Interviewer: The target is a LuxR family transcriptional regulator from Sphingomonadaceae, a family that typically binds DNA through a helix-turn-helix domain. What chemical problem does this site pose for a small binder?

Designer: It is two surfaces in one. Part is greasy, built from tryptophan, isoleucine and alanine side chains, and wants to be covered by something equally greasy. Right beside it sit arginines, a histidine and an asparagine, which are polar or charged and want partners of their own. A binder has to satisfy both at once. Everything we discuss, shapes and binding effects alike, is computed from models and not measured, so each outcome is a prediction.

Interviewer: Then here are the two chains, starting with the target.
Target sequence: MEYFGENRLTARECEVLDLVSHGLSAKAIARRIAIAPRTVERHIDNVRLKVGGRNRAHMIARAWANGLLVITRSTHGVSAAL
Starting binder, 73 residues: PSPIEILIPIAIDAYKDERAEFRKEMIKNHKGPPSEDEEDQFLKDFAKEVFGPLPGIGEIVQKEFIRQVRALQ

Modelled complex:
């Protein structure tokens, strides 16, 4: 996977990426994880640059292709199904 | 929801913004508004760039995205 090493995501960035991939706004994410919306936007920008996306959709598509995201329709928040 | 159901609406929002900017730049540079062919090529290029990284389903997602954008016109 080409994203390890120089492009490693932090734990917070992984969390933000997952929530963005489900369509949550930066404000909604900020409320969920109790940080400032500006900090969420910074995390999104960092993820986009690390993943190599030129926009949010491109970022998400690349994250899926590189194994950074797992989408589980009925088991969100329950890890046992993975 | 499937990756397609999540990704396409997010991509449509990004496309609308980038299309608006593309049109503004062409008008500002004295080229006039993009032709129908130029608009269509922009849409295809956007879809290929965004969805091309998806292994196995990239072409399917590109076609469905383009279909949905065209349906909005």
């Amino acid at each position: 996977m080409e994203y390890f090493g120089e492009n490693r995501l932090t734990a917070r960035e992984c969390e933000v990426l997952d929530l963005v991939s489900h369509g949550l706004s930066a404000k909604a994410i900020a409320r969920r994880i109790a940080i400032a919306p500006r900090t969420v936007e910074r995390h999104i920008d960092n993820v986009r640059l690390k993943v190599g996306g030129r926009n949010r959709a491109h970022m998400i598509a690349r994250a899926w292709a590189n194994g950074l995201l797992v989408i589980t329709r009925s088991t969100h928040g329950v890890s046992a199904a993975l | 929801p499937s990756p397609i159901e999540i990704l396409i609406p997010i991509a449509i929002d990004a496309y609308k913004d980038e299309r608006a900017e593309f049109r503004k730049e062409m008008i500002k540079n004295h080229k006039g508004p993009p032709s129908e062919d130029e608009e269509d090529q922009f849409l295809k290029d956007f879809a290929k760039e965004v969805f091309g990284p998806l292994p196995g389903i990239g072409e399917i997602v590109q076609k469905e995205f383009i279909r949905q954008v065209r349906a909005l016109q």

Interviewer: The first candidate changes two binder residues. If L7->Y and E49->A were the only differences from the best design so far, which is the starting design, would binding remain the same?

Designer: No, it is predicted to decrease, and by a lot, so the starting design stays. L7, on the binder's first helix, lies against the target's A57, I60 and W64. E49, on the second helix, rests on the target's R54 and H58, forms a salt bridge with R54, and hydrogen-bonds to H58 through its own backbone. With both changed, the model finds no dependable placement. One likely factor is that alanine has no charge to offer R54, but the two changes can't be separated.

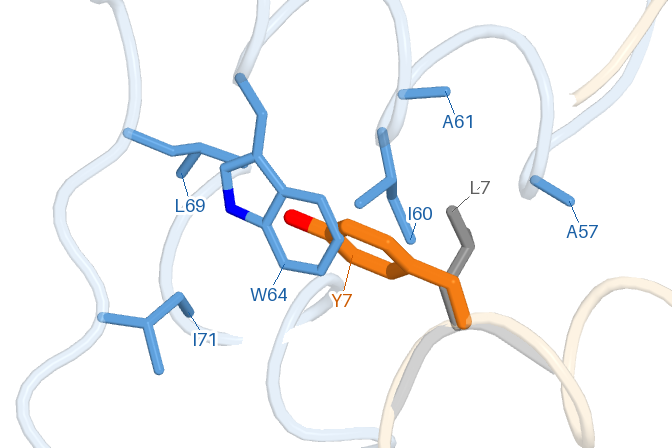
The binder change L7->Y, with the old side chain in gray, the new one in orange and target residues including A57, I60 and W64 in blue, laid onto the earlier design's pose. These views use one predicted model apiece and draw its polar contacts as dashes; the description keeps to bonds found in a majority of the models.

Interviewer: Thinking about I10->L, F46->W and E49->S together for the binder. Worth it?

Designer: Probably not; binding is predicted to fall sharply, and the starting design is kept. I10, on the first helix, sits against the target's R56, A57 and I60. F46, on the second helix, has only a marginal contact with the target's N55, and E49 holds R54 and H58 as before. No trustworthy pose survives the three changes. Serine is uncharged, so losing the pairing with R54 may contribute, though the blame can't be divided.

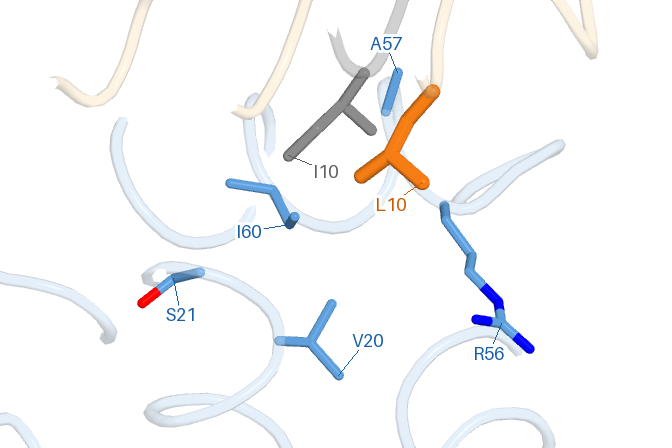
The binder change I10->L beside target residues R56, A57 and I60.

Interviewer: What does P3->D combined with E49->R do to the binder's affinity for the target?

Designer: Lowers it, by a wide margin in the prediction, so nothing is carried forward. P3, near the start of the first helix, rests on the target's W64. E49 is again the residue paired with R54. Afterwards the complex can't be placed with any confidence. The likely problem is charge: arginine at 49 would face the target's arginine, like against like. Aspartate near the greasy W64 may also hurt, and this candidate doesn't tell us which matters more.

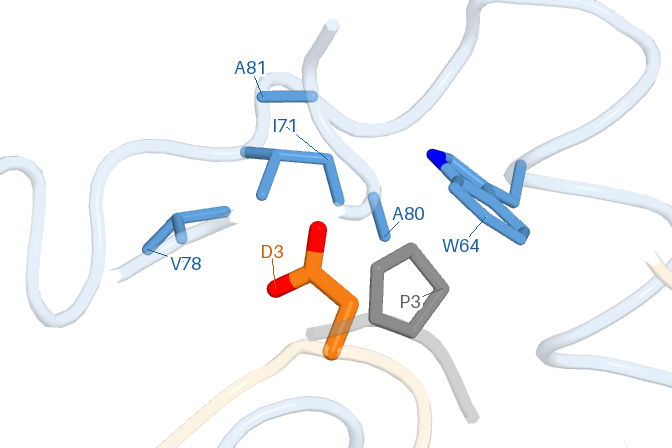
The binder change P3->D near target residues W64 and I71.

Interviewer: Would E18->Y with E49->N make the binder better?

Designer: Probably not; it looks much worse in the model, and the starting design remains the best design so far. Both are acidic residues serving the same target arginine. E18, on the first helix, makes a salt bridge with R54 and a hydrogen bond to the target's N55, while E49 pairs with R54 from the second helix. Neither tyrosine nor asparagine carries a negative charge, so R54 probably loses both of its charged partners. The predicted interface no longer holds together reliably.

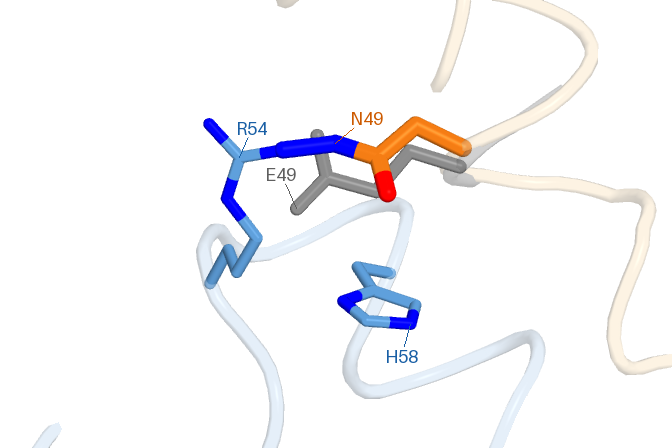
The binder change E49->N facing target residues R54 and H58.

Interviewer: Could L7->E and I10->L give the binder a tighter hold on the target?

Designer: No, a much looser hold is predicted, and the changes are dropped. Both residues are on the greasy face of the first helix: L7 covers A57, I60 and W64 of the target, and I10 covers R56, A57 and I60. The model can't settle on a pose for the new pair. Putting a charged glutamate against that greasy patch is the likelier trouble, since leucine at 10 is still greasy, but the two came together.

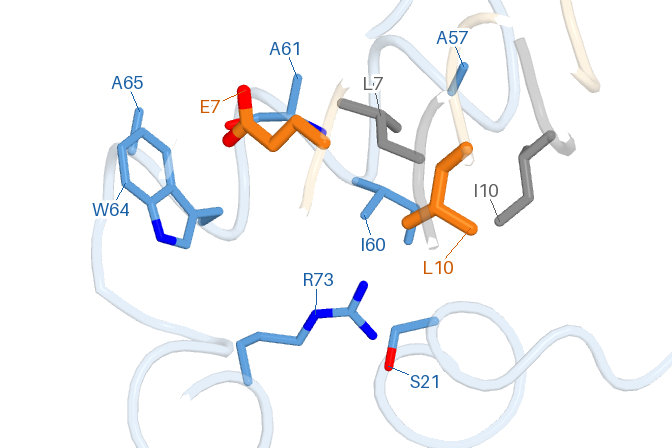
The binder changes L7->E and I10->L near target residues A57, I60 and W64.

Interviewer: Say we engineered A14->D and A20->E into the binder. Gain, loss, or no real change in binding?

Designer: Gain, according to the prediction, and a plain one. Both changes are carried forward into a new best design so far. A14, on the first helix, simply rests on the target's N55. Aspartate keeps that contact, and its side chain adds hydrogen bonds to the target's backbone at R56 and A57. Position 20, on the same helix, has no steady target contact before or after. The new polar contacts at 14 are therefore the likelier source of the gain, though A20->E isn't tested alone.

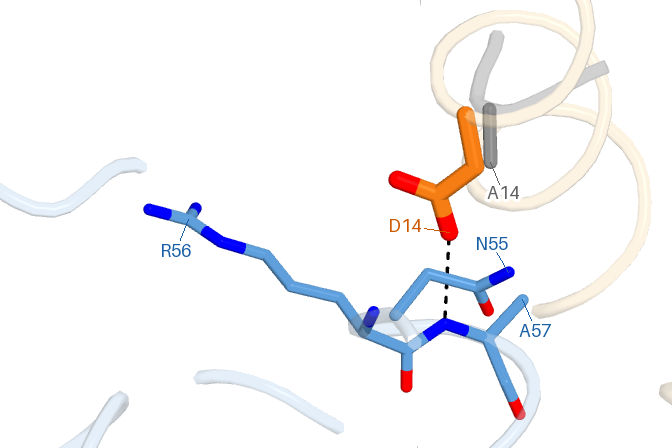
The binder change A14->D beside target residues N55, R56 and A57.

Interviewer: If L7->A and E49->M were the only differences from that new design, would binding remain the same?

Designer: No, it is predicted to decrease heavily, so the design with D14 and E20 stands. In it, L7 touches the target's A57 and I60, and E49 still rests on R54, with the salt bridge and the backbone hydrogen bond to H58 intact. After the changes no reliable placement remains. Alanine is much smaller than leucine and methionine has no charge, so both the greasy cover and the ionic pairing are probably weakened. Their shares are unknown.

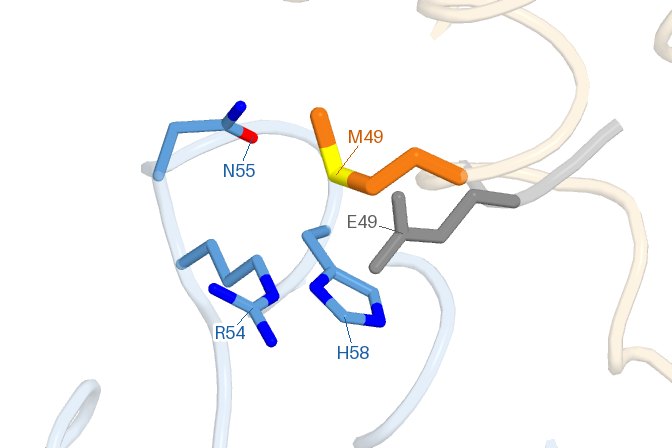
The binder change E49->M near target residues R54, N55 and H58.

Interviewer: Thinking about L7->R and P53->M for the binder. Worth it?

Designer: Probably not; binding is predicted to fall a long way, and the best design so far is unchanged. L7 again covers A57 and I60, while P53, in the loop after the second helix, rests on the target's R62. Neither contact can be modelled with confidence afterwards. Arginine is charged and sits poorly with a greasy patch, which is a reasonable suspicion. P53->M could share the blame.

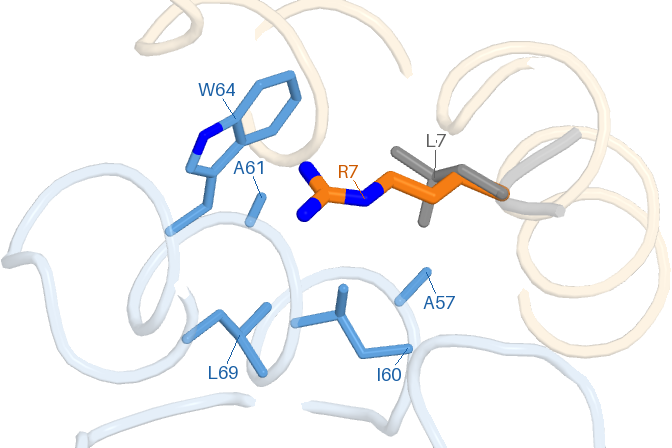
The binder change L7->R near target residues A57, I60 and W64.

Interviewer: What does A11->S with E49->T do to the binder's affinity for the target?

Designer: Lowers it greatly, by prediction, and neither change is kept. A11, on the first helix, has just a glancing contact with the target's A57. E49 has far more to lose: its place against R54, the salt bridge there, and the backbone hydrogen bond to H58. Threonine is uncharged and can't restore that salt bridge, which probably matters. The complex has no dependable pose, and A11->S isn't cleared by this result.

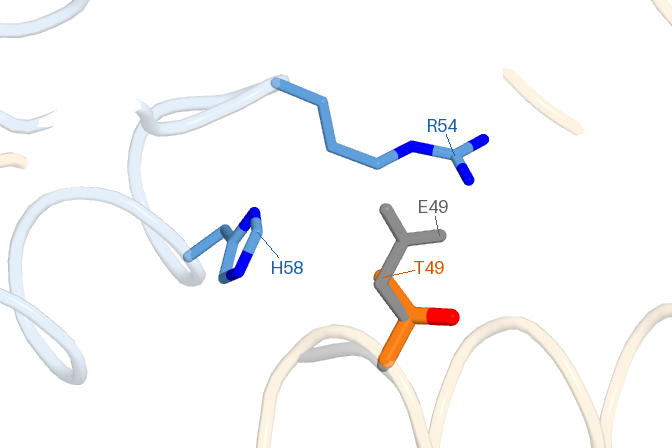
The binder change E49->T facing target residues R54 and H58, laid onto the earlier design's pose.

Interviewer: Would P3->M and V50->W make the binder better?

Designer: Probably not; it looks much worse in the model, so the best design so far carries on as it is. P3 rests on the target's W64 at one end of the interface. V50, on the second helix, sits against A57 and H58 of the target. Both replacements are still greasy, so lost greasiness is a poor explanation. Tryptophan is far larger than valine and may not fit there, but that is an inference from a pair of changes.

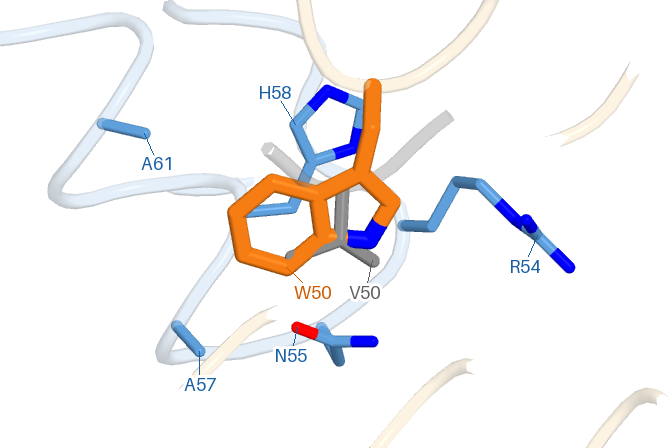
The binder change V50->W near target residues A57 and H58.

Interviewer: Could D13->E and H30->G give the binder a tighter hold on the target?

Designer: No, the hold is predicted to stay similar, and the changes are not carried forward. D13 is on the first helix and H30 is in a loop. Neither has a steady contact with the target, and neither replacement gains one. With nothing altered at the interface, little change is what we'd expect.

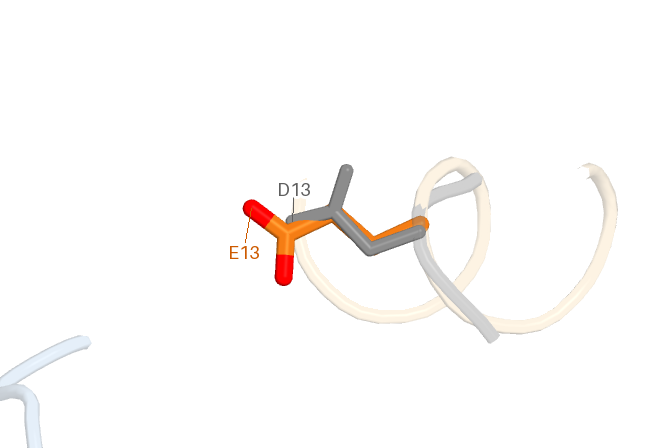
The binder change D13->E, with no target residue close enough to be drawn.

Interviewer: Say we engineered P3->L and I27->K into the binder. Gain, loss, or no real change in binding?

Designer: No real change is predicted, and the best design so far stays as it was. Leucine at 3 rests on the target's W64 just as proline did, so one greasy side chain probably stands in for another. I27, farther along the first helix, has no steady target contact, and nor does the lysine. The binder's P55, in the loop after the second helix, picks up a contact with W64, without a predicted benefit overall.

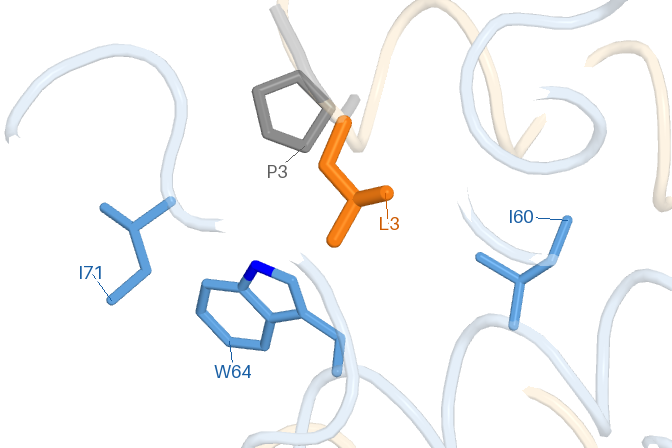
The binder change P3->L near target residues I60, W64 and I71.

Interviewer: If A11->F, E49->Q and L54->M were the only differences from the best design so far, would binding remain the same?

Designer: No, it is predicted to decrease by a large amount, and all three are dropped. A11 only grazes the target's A57, E49 pairs with R54, and L54, in the loop after the second helix, covers A61 and W64 of the target. The model offers no confident arrangement for the new trio. Glutamine is close to glutamate in size but has no charge, so the lost salt bridge is a plausible cause. The other two can't be ruled out.

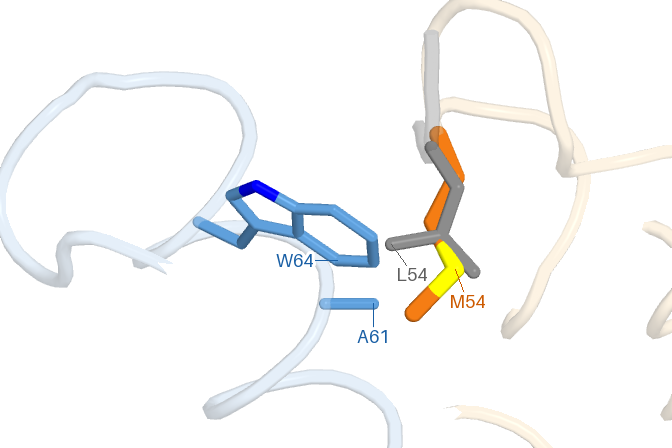
The binder change L54->M beside target residues A61 and W64, laid onto the earlier design's pose.

Interviewer: Thinking about I6->N, I10->N and E18->N for the binder. Worth it?

Designer: Probably not; binding is predicted to drop severely, and the best design so far is retained. All three lie on the first helix. I6 touches S21 and H22 of the target, I10 covers R56, A57 and I60, and E18 binds R54 and N55. Asparagine is polar but uncharged, so it probably replaces neither the greasy contacts nor the salt bridge. The interface can't be placed reliably, and the three effects can't be told apart.

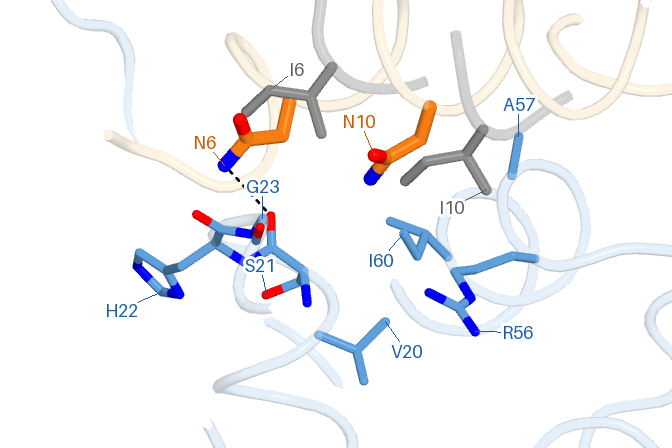
The binder changes I6->N and I10->N near target residues S21, H22, R56, A57 and I60.

Interviewer: What does I6->F with F46->M do to the binder's affinity for the target?

Designer: Raises it, in the prediction, by a plain step. Both changes are carried forward, alongside D14 and E20. At 6, the contact moves from S21 and H22 of the target to H22 and G23. At 46, phenylalanine makes only a slight contact with R54 and N55, while methionine rests properly on R54. That firmer contact may help, but the shifts are modest and don't show which change earns the gain.

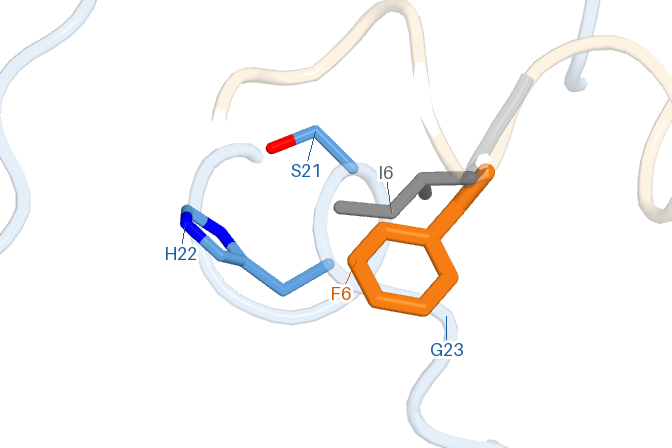
The binder change I6->F near target residues S21, H22 and G23.

Interviewer: Would P3->L and I10->W make the binder better?

Designer: Probably not; it looks much worse in the model, and the design with F6 and M46 stays the best design so far. P3 rests on W64, and I10 on R56, A57 and I60 of the target. We've already seen P3->L make no real difference when paired with I27->K, so suspicion falls on I10->W. Tryptophan is much bulkier than isoleucine and may not fit. The earlier comparison used a slightly different design, so that stays an inference.

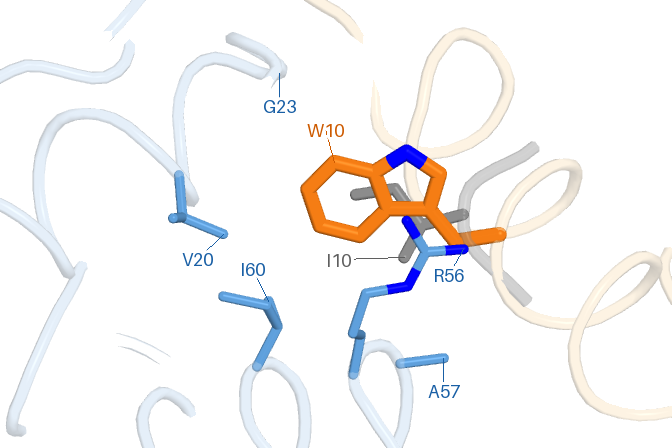
The binder change I10->W near target residues R56, A57 and I60.

Interviewer: Could F6->I, P9->A and E38->D give the binder a tighter hold on the target?

Designer: Yes, a tighter hold is predicted, again a plain gain, and all three are carried forward. Position 6 returns to its original isoleucine, which keeps the contact with the target's H22 but not G23. Positions 9 and 38, on the first and second helices, have no steady target contact before or after. Elsewhere, L7 regains W64 while I10 gives up I60. These contacts don't clearly explain the gain, and no single change can claim it.

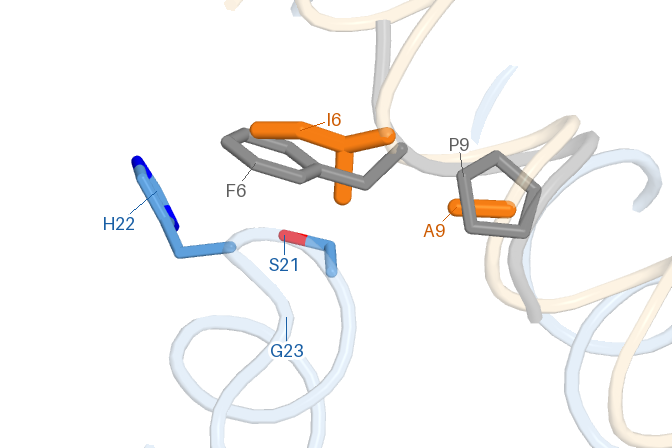
The binder changes F6->I and P9->A near target residues S21, H22 and G23.

Interviewer: Where does that leave us?

Designer: With that last candidate as the overall best, predicted to bind far better than the starting design. It differs from the start by P9->A, A14->D, A20->E, E38->D and F46->M. In its modelled interface, D14 also forms a salt bridge with the target's R56.
Final binder: PSPIEILIAIAIDDYKDEREEFRKEMIKNHKGPPSEDDEDQFLKDMAKEVFGPLPGIGEIVQKEFIRQVRALQ

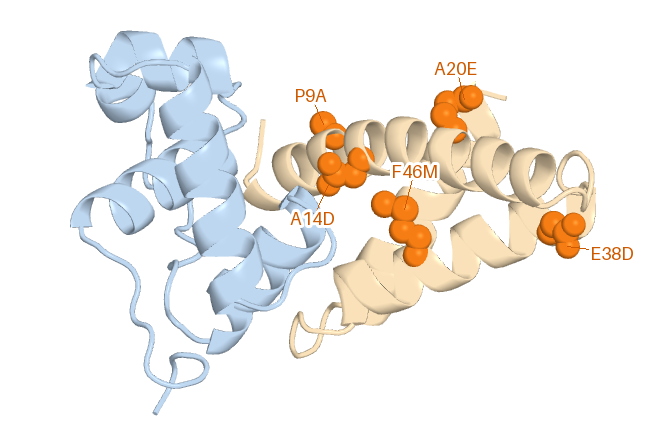
The whole final complex, with the target in pale blue, the binder in pale orange and the side chains that differ from the start as orange spheres.

Interviewer: So what does this target want from a binder?

Designer: The predictions favor a greasy strip flanked by acids. On the binder's first helix, keep medium-sized greasy side chains at 7 and 10, over the target's A57, I60 and W64. Tyrosine, alanine, glutamate and arginine at 7 all appear in candidates that fall badly, as do leucine, asparagine and tryptophan at 10, though always with other changes. Position 3 seems more forgiving: leucine can replace proline against W64.

For the target's arginines, the predictions favor acids at 14, 18 and 49. Every candidate that replaces E49 does far worse, whether the newcomer is small, polar, greasy or positive. Each has a partner change, so the case is strong but not isolated. Aspartate at 14 has the clearest contacts behind its gain.

At 6, isoleucine and phenylalanine both appear in improved designs, while asparagine appears only in a failing one. At 46, methionine looks suitable. Keep V50, P53 and L54 in place too, since their replacements appear only in candidates that fall, again never alone. Above all, avoid charge on the greasy strip, avoid leaving R54 without its acids, and be wary of tryptophan in place of smaller side chains. Whether the final design truly binds is still unknown.